# Substitutions in an antibody Fv against a Streptomyces I36 peptidase inhibitor

The target is a family I36 peptidase inhibitor from Streptomyces.

Target sequence: MAGAWGVVGSAPAVSAEPGCEIRENSPHADWGGMSFPIDLYCTNTPGDVTSQSFFGSPVTGRMTKTTSWFVCWKIGAPHSGKNSVWYYTKGDEVVNNPGQQGWGYMPASALGTTKAPFPGLRKCSWG

Starting Fv, with heavy chain (HC) and light chain (LC) each numbered sequentially: VH: QVQLQQSGPRLVRPSQTLSLTCAISGDSISSSNNFWSWIRQSPSRGLEWLGRTKVRPRPNNYYAVSVKSRITVNPDTSRNQFTLQLNSVTPEDTALYYCARQYNNQYGGDYFDYWGQGTLVTVSS VL: QSALTQPASVSGSPGQSITISCTGTSSDVGDLYFISWYQQHPDKAPKVLLYDVTKRPSGVSSRFSGSKSGNTASLTISGLQAEDQADYHCSSDTYLDGWVFGGGTKLTVL

Predicted complex (target, then binder):
Amino acid sequence: MAGAWGVVGSAPAVSAEPGCEIRENSPHADWGGMSFPIDLYCTNTPGDVTSQSFFGSPVTGRMTKTTSWFVCWKIGAPHSGKNSVWYYTKGDEVVNNPGQQGWGYMPASALGTTKAPFPGLRKCSWG
Amino acid sequence: QVQLQQSGPRLVRPSQTLSLTCAISGDSISSSNNFWSWIRQSPSRGLEWLGRTKVRPRPNNYYAVSVKSRITVNPDTSRNQFTLQLNSVTPEDTALYYCARQYNNQYGGDYFDYWGQGTLVTVSS
Amino acid sequence: QSALTQPASVSGSPGQSITISCTGTSSDVGDLYFISWYQQHPDKAPKVLLYDVTKRPSGVSSRFSGSKSGNTASLTISGLQAEDQADYHCSSDTYLDGWVFGGGTKLTVL
């Protein structure tokens, strides 16, 4: 095998565990045109996607899938996972605020990993 | 080496606007890795975060609830500096004012890693 | 009242270890997952000692260590030196994208 074994220098940064992995070539853009070239593809509990990173904020989307992608994390209200990490994502159903196209946040306790924030996922640039 | 150099008047009359400037060297105000904050310190309230600005990827300003009706933090990308404006000051605004770089830690919480020298502002008639 | 409560003062002798506590009193600071600590000498700006509870920025002595248990974070200074006499502040993000500082602790080295 004479090819690019080791796959060109980008391979060493892969973060993965059973059911969760960082994907470096899975681009997304949100309703406002913000670009996210990297995601966390991870198992999750179905649930609400909220407009803000706290419970009680308007529900913008519904995540009905059990494996979904998450594009960045931010600090939000504490939740049952004993941390304040929330992940930015898009629900597969739109609920309220249709202009947001189902984008919003899910708490880290909804993801199938104990790591929060998941290694290799960037914090949302807005904080 | 990052340095933050503060300037502005040290005496302001009640009801006027407090204006301070923080000049940045060794980094860019447009850095995507940092927010730029104002923090003040007084004997009665200790350290108190007031607000921040971030230029990239898009403007993102945020202010503490206690002052948000009176405060503006403005970036000036051409001069590599940012300003604090606090309107309608009272003697309660007398404090030592700091600017600080808020490092946007991608894998954890942010922290204030570089601070200006401090400006003691007295609000008095 | 600050959402982070610190003792007003602590004291110790050279060579001893001392611990300064920082207790969350409000849901705004969560479980103190992202606590940072600052040292402030008289007439000087604060200097960051720790972030993310336990991590030291480059150039900070390993004599400074941090921990947390429940809603209380702790700064420990081992091998206490005269130069450690200063004010110490804890700080946390809040979930509304603001910041809070504890009231500060004055450390006296006897």
């Amino acid at each position: 095998m004479a090819g690019a074994w080791g796959v060109v220098g980008s391979a060493p940064a892969v973060s993965a565990e059973p059911g969760c992995e960082i994907r470096e070539n899975s681009p997304h853009a949100d309703w406002g045109g913000m670009s996210f070239p990297i995601d966390l593809y991870c198992t999750n509990t179905p649930g609400d996607v909220t407009s803000q990173s706290f419970f009680g904020s308007p529900v913008t989307g519904r995540m009905t899938k059990t494996t979904s992608w998450f594009v960045c994390w931010k600090i939000g209200a504490p939740h049952s996972g004993k941390n304040s990490v929330w992940y930015y994502t898009k629900g597969d159903e739109v609920v309220n605020n249709p202009g947001q196209q189902g984008w919003g946040y899910m708490p880290a306790s909804a993801l199938g990993t104990t790591k929060a924030p998941f290694p290799g996922l960037r914090k949302c640039s807005w904080g | 080496q990052v340095q933050l150099q503060q300037s502005g008047p040290r005496l302001v009359r009640p009801s006027q606007t407090l204006s301070l400037t923080c000049a940045i060297s060794g980094d860019s105000i447009s850095s995507s890795n940092n927010f730029w904050s104002w923090i003040r310190q007084s004997p009665s309230r200790g350290l108190e975060w007031l607000g921040r600005t971030k230029v990239r990827p898009r403007p993102n300003n945020y202010y503490a609830v206690s002052v948000k009706s009176r405060i503006t933090v403005n970036p000036d990308t051409s001069r590599n500096q940012f300003t604090l404006q606090l309107n309608s000051v009272t003697p309660e605004d007398t404090a030592l004012y700091y600017c600080a770089r808020q490092y946007n830690n991608q894998y954890g919480g942010d922290y204030f890693d570089y601070w200006g020298q401090g400006t003691l502002v007295t609000v008095s008639s | 009242q600050s959402a982070l409560t610190q003792p007003a003062s602590v004291s110790g002798s050279p060579g001893q270890s001392i611990t300064i506590s920082c207790t969350g009193t409000s849901s705004d600071v969560g479980d103190l997952y992202f606590i940072s600590w600052y040292q402030q000498h008289p007439d000087k700006a604060p200097k960051v000692l720790l972030y993310d509870v336990t991590k030291r920025p480059s150039g900070v002595s390993s004599r400074f260590s941090g921990s947390k248990s429940g809603n209380t974070a702790s700064l420990t200074i081992s091998g206490l030196q005269a130069e450690d006499q200063a004010d110490y502040h804890c700080s946390s993000d809040t979930y509304l994208d603001g910041w809070v500082f504890g009231g500060g602790t004055k450390l006296t080295v006897l």

All structures and changes in binding described here come from computational prediction, and none has been measured experimentally.

## The light chain loops

The first candidate changes D to L at LC position 31, in CDR-L1, and predicted affinity rises. The aspartate only grazes target K82 and N83, whereas the leucine rests against N83. Although a lysine is nearby, the aspartate forms no salt bridge with it, so a nonpolar side chain that covers the loop plausibly serves better than an unpaired charge.

Elsewhere, HC Y107 gains contact with target R122, and LC Y33 with target I75. HC P57 leaves target S125, and HC Q106 loses its hydrogen bonds to target W73 and K123, so the effect may not be purely local. LC L31 is carried forward in the best design so far.

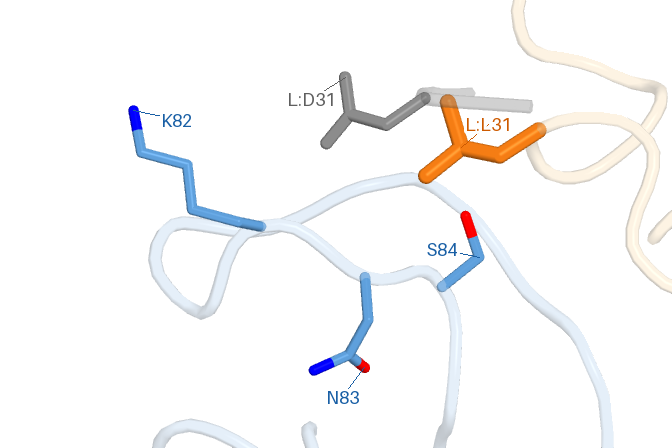
D to L at LC position 31, with the old side chain in gray, the new one in orange, and target K82, N83 and S84 in blue. Each close-up shows one of several predicted models, with close polar atoms joined by dashes; only those that persist from model to model count as bonds in the text.

Substituting P to A at LC position 57, in CDR-L2, leaves predicted binding essentially unchanged. Neither residue makes a lasting contact with the target, which probably explains why the proline ring can go at no cost. The substitution is not kept.

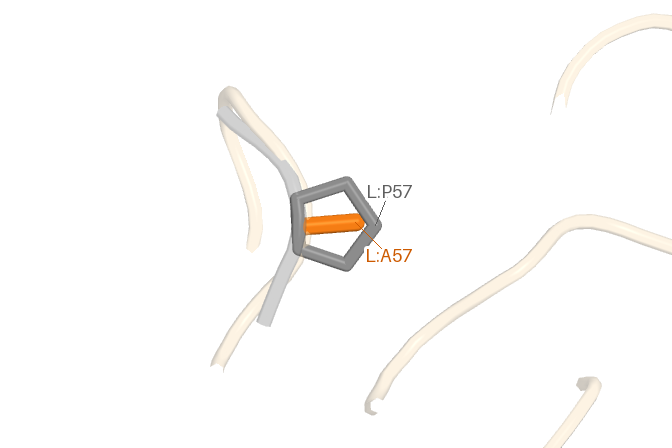
P to A at LC position 57, with no target residue near enough to be drawn.

With G to F at LC position 30, in CDR-L1, the candidate is predicted to bind about as well as the best design so far. The glycine lies at the fringe of target I75, G76 and S84, while the phenylalanine settles against N83 and S84. The binding pose shifts, however: LC L31 loses target N83, and LC Y33 loses target I75 and N83. The ring seems to take over surface that its neighbors already cover, and G30 stays.

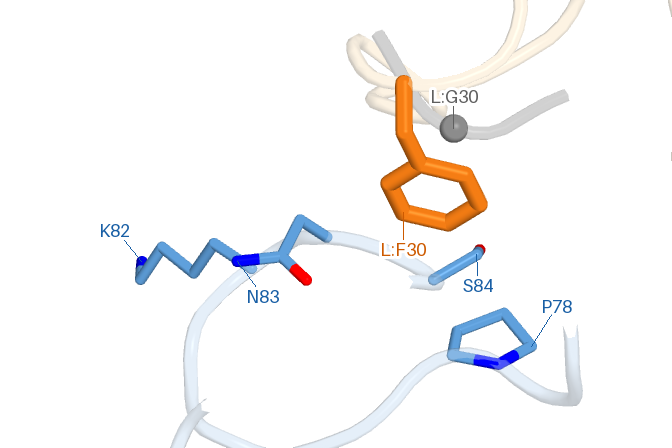
G to F at LC position 30, with the old binder laid onto the new pose, near target P78, K82, N83 and S84.

The substitution Y to V at LC position 95, in CDR-L3, is predicted to be harmful. The tyrosine spreads across target F54, G76 and A77, but the valine reaches only G76. A broad ring suits a surface made of an aromatic side chain and small loop residues, and valine is probably too short to span it. Y95 is retained.

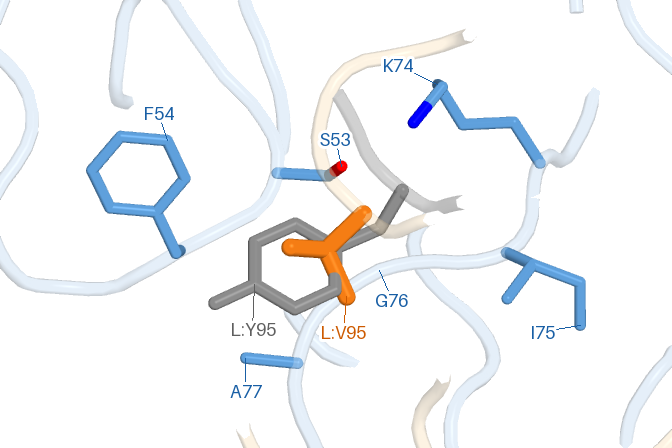
Y to V at LC position 95, among target S53, F54, K74, I75, G76 and A77.

Predicted affinity holds steady for S to T at LC position 27, in CDR-L1. The serine only brushes target P78, and the threonine, with its extra methyl group, makes fuller contact with the proline ring. That small nonpolar addition appears too minor to matter, and it is not adopted.

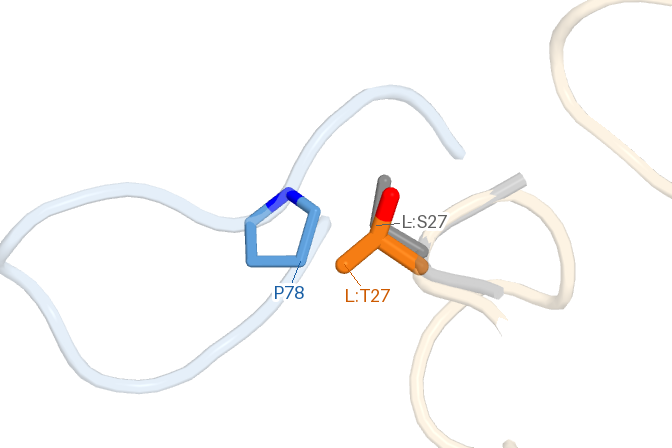
S to T at LC position 27, beside target P78.

## CDR-H2

The next candidate carries V to H at HC position 55, and predicted binding is much the same. Neither side chain engages the target consistently. Some contacts do change across the interface: LC L31 picks up target K82, while LC Y33 gives up target I75 to lie against target A116 and hydrogen bond to its backbone. These exchanges bring no net predicted benefit, so V55 remains.

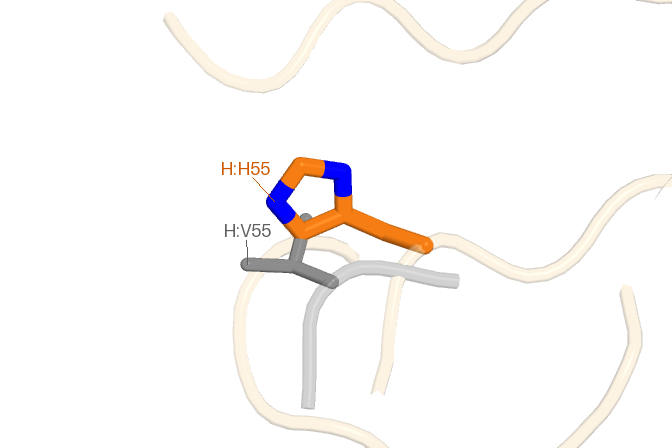
V to H at HC position 55, with no target residue close enough to show.

## CDR-L1 and the target surface around S84

Changing G to V at LC position 30 is predicted to be harmless, with no gain either. The glycine's faint contacts with target I75, G76 and S84 disappear, and the valine finds no stable partner. LC L31 moves from target N83 to S84, and HC P57 regains target S125. The interface appears to rearrange around the branched side chain without profiting from it, and the candidate is set aside.

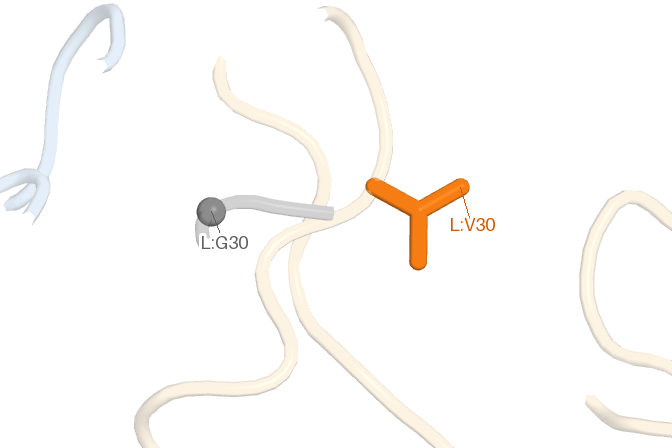
G to V at LC position 30, with the old binder laid onto the new pose and no target residue within drawing range.

For G to A at LC position 30, predicted affinity stays level. The new methyl group sits against target S84, which the glycine hardly reaches. LC Y33 gains a hydrogen bond to the backbone of target A116, and LC D93 gains contact with target I75, but LC L31 lets go of target N83. Phenylalanine, valine and alanine at LC position 30 all cost L31 this contact, which may offset whatever they add. The best design so far keeps its glycine.

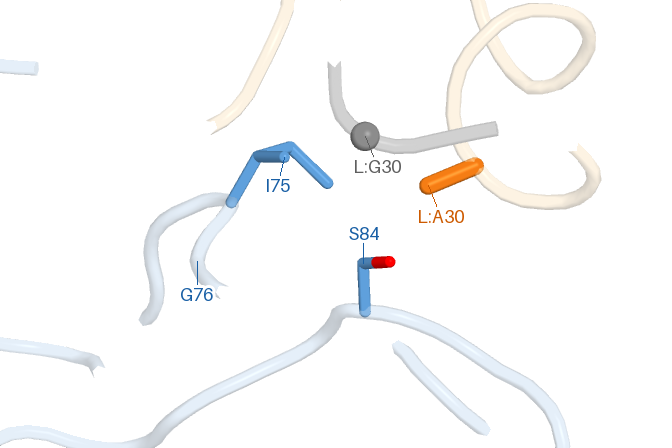
G to A at LC position 30, near target I75, G76 and S84.

A candidate with Y to L at LC position 33 is predicted to bind neither better nor worse. The tyrosine lies against target I75, N83 and S84 and hydrogen bonds to the S84 backbone, whereas the leucine only skims I75, S84 and V85. Meanwhile, the backbone of HC N105 gains a hydrogen bond to target K123, and LC F34 reaches target P117. Either these gains compensate, or the tyrosine's contacts matter less than their extent suggests. Y33 stays in place.

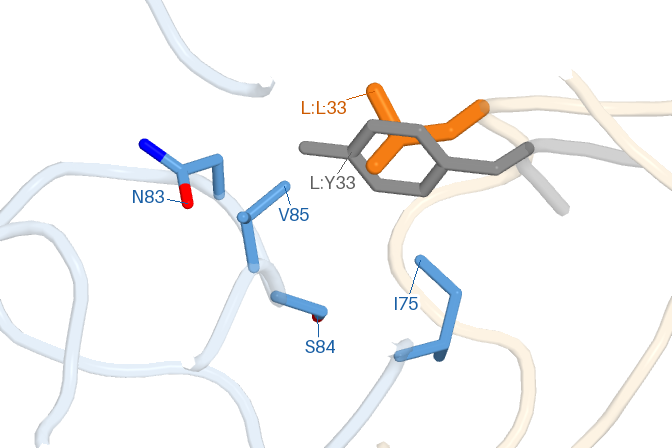
Y to L at LC position 33, with target I75, N83, S84 and V85.

## The loops facing target K123 and I75

Predicted affinity falls with D to E at HC position 110, in CDR-H3. Both acids form a salt bridge with target K123, so the contacts alone do not explain the result. One possibility is that the longer, more flexible glutamate makes the same pairing with poorer geometry or a greater loss of freedom. D110 is kept.

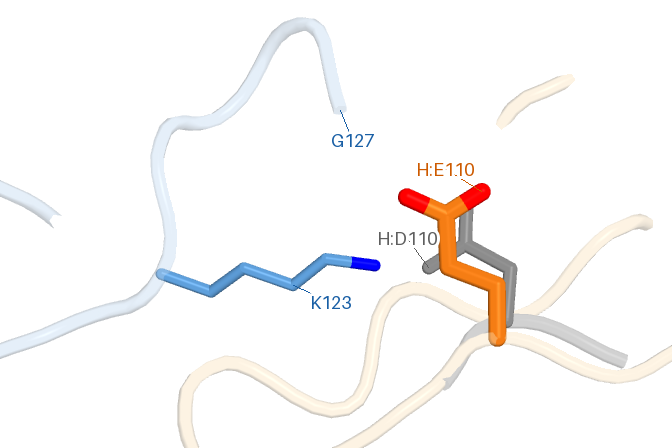
D to E at HC position 110, with target K123 and G127.

With D to Y at LC position 93, in CDR-L3, predicted binding is greatly improved. The aspartate has only a glancing contact with target G127, while the tyrosine presses against the hydrophobic side chain of target I75. In CDR-H3, HC N104 and the backbone of HC N105 both gain hydrogen bonds to target K123. LC Y33 loses contact with target N83, and LC L96 with target F54.

A likely reading is that an aromatic ring suits the surface around I75 far better than an unpaired carboxylate, which is costly to shield from water. The new bonds to K123 may contribute too. This candidate, carrying LC L31 and Y93, becomes the best design so far.

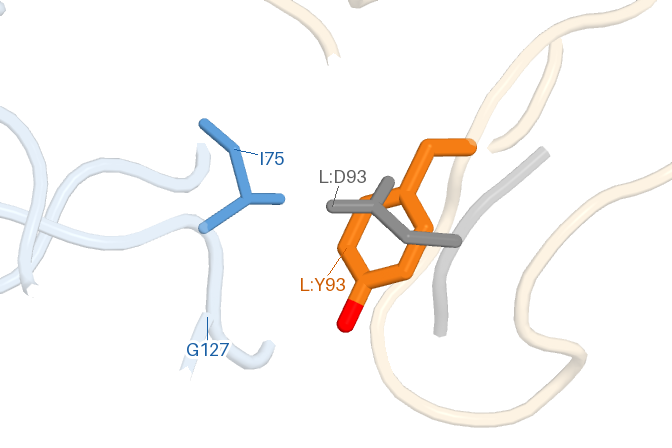
D to Y at LC position 93, with target I75 and G127.

On that background, N to I at HC position 105, in CDR-H3, makes predicted affinity fall sharply. The hydrogen bond to target K123 comes from this residue's backbone and survives the substitution, and LC Y95 even gains contact with target P78. The contacts therefore do not account for the drop. The small, polar asparagine may support a loop conformation that a hydrophobic replacement does not, and it is retained.

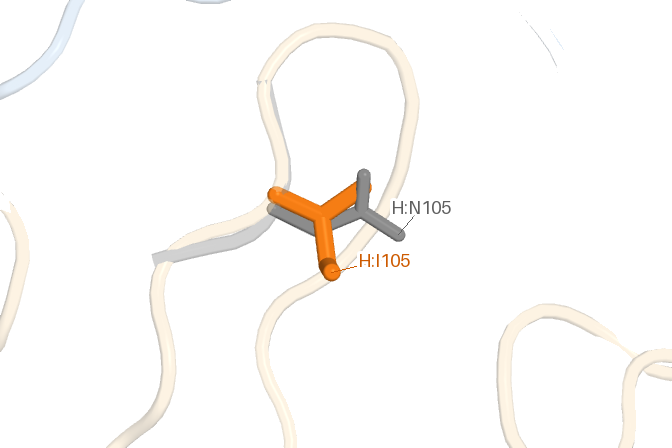
N to I at HC position 105, with no target residue near enough to appear.

The candidate with Y to P at LC position 33, in CDR-L1, is predicted to bind far worse. The tyrosine contacts target I75 and S84 and hydrogen bonds to the S84 backbone, while the proline keeps no consistent hold on the target. Lost contacts are probably only part of the cause, since leucine gives up much the same ones without a predicted penalty, although in a design lacking LC Y93. Proline also restricts the backbone and removes its amide hydrogen, which could distort CDR-L1. The substitution is dropped.

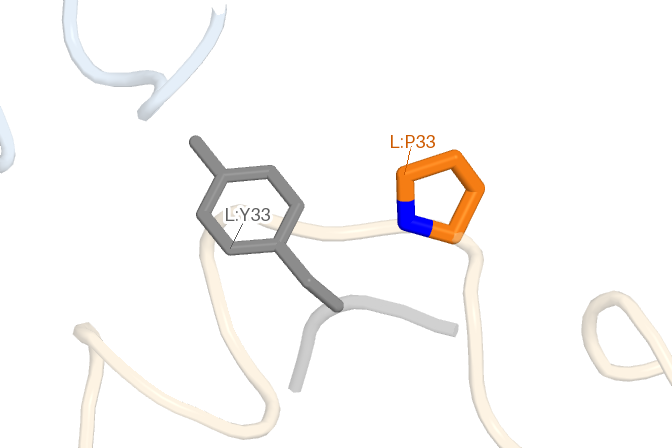
Y to P at LC position 33, with the old binder laid onto the new pose and no target residue close enough to be drawn.

For N to W at HC position 105, predicted binding is strongly reduced. The backbone hydrogen bond to target K123 persists, but the binding pose shifts. Isoleucine and tryptophan differ greatly in shape, yet both keep this bond and both fare badly. That suggests a preference for asparagine's compact, polar side chain or its backbone geometry, although no lost contact confirms it. N105 stays.

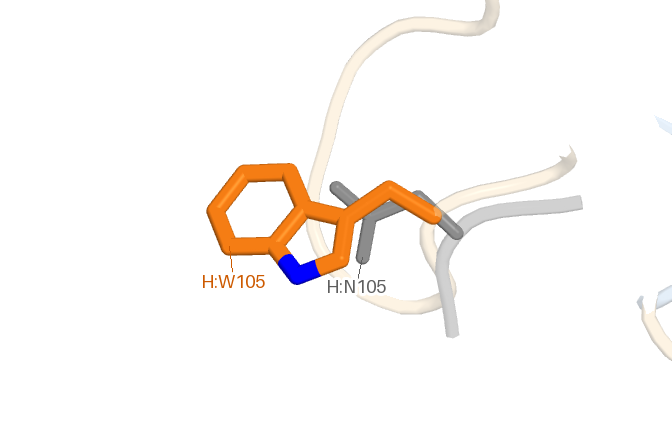
N to W at HC position 105, with no target residue in drawing range.

## The whole interface

The overall best design combines D to L at LC position 31 with D to Y at LC position 93. It is predicted to bind far better than the starting Fv, and confidence in its modelled interface is moderate.

Final sequence: VH: QVQLQQSGPRLVRPSQTLSLTCAISGDSISSSNNFWSWIRQSPSRGLEWLGRTKVRPRPNNYYAVSVKSRITVNPDTSRNQFTLQLNSVTPEDTALYYCARQYNNQYGGDYFDYWGQGTLVTVSS VL: QSALTQPASVSGSPGQSITISCTGTSSDVGLLYFISWYQQHPDKAPKVLLYDVTKRPSGVSSRFSGSKSGNTASLTISGLQAEDQADYHCSSYTYLDGWVFGGGTKLTVL

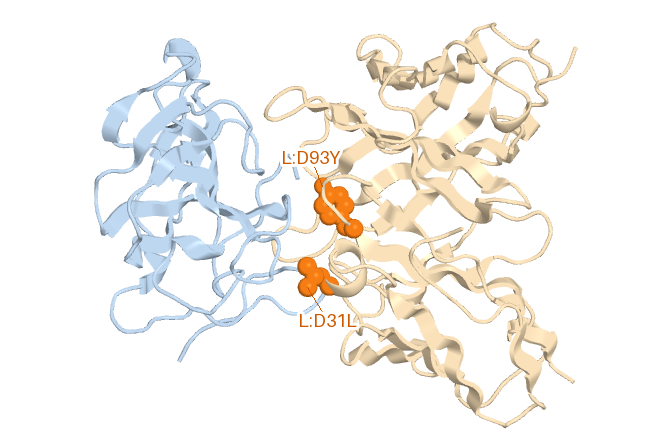
The whole final complex, with the target in pale blue, the binder in pale orange, and the substituted LC L31 and Y93 as orange spheres.

On the light chain, the predictions favor aromatic and nonpolar side chains over target I75 and the surrounding loops. LC Y93, Y33 and F34 gather around I75, LC L31 covers target N83, and LC Y95 lies on target F54 and G76 while hydrogen bonding to Q52. Both predicted gains come from replacing a barely engaged aspartate with a side chain that lies against the target, and LC position 95 does better with its broad ring than with valine.

On the heavy chain, they favor closely fitted polar partners for target K123: a salt bridge from HC D110 and hydrogen bonds from HC N104 and the backbones of N105 and Q106. Around these, HC Y107 covers target A11, P12 and G120 to R122, HC F35 and N60 meet target W126, and HC P57 and R58 rest on target M34, with R58 also pairing with target D30. Among these HC positions, only 105 and 110 are tested by substitution.

The predictions disfavor bulky hydrophobic residues in place of HC N105, the longer acid at HC position 110, and proline at LC position 33. They give no reward for the larger side chains tried at LC positions 27 and 30, or for the substitutions away from the target at LC position 57 and HC position 55. What they favor overall is fuller nonpolar contact at target I75 and N83, with the polar CDR-H3 residues around target K123 left intact.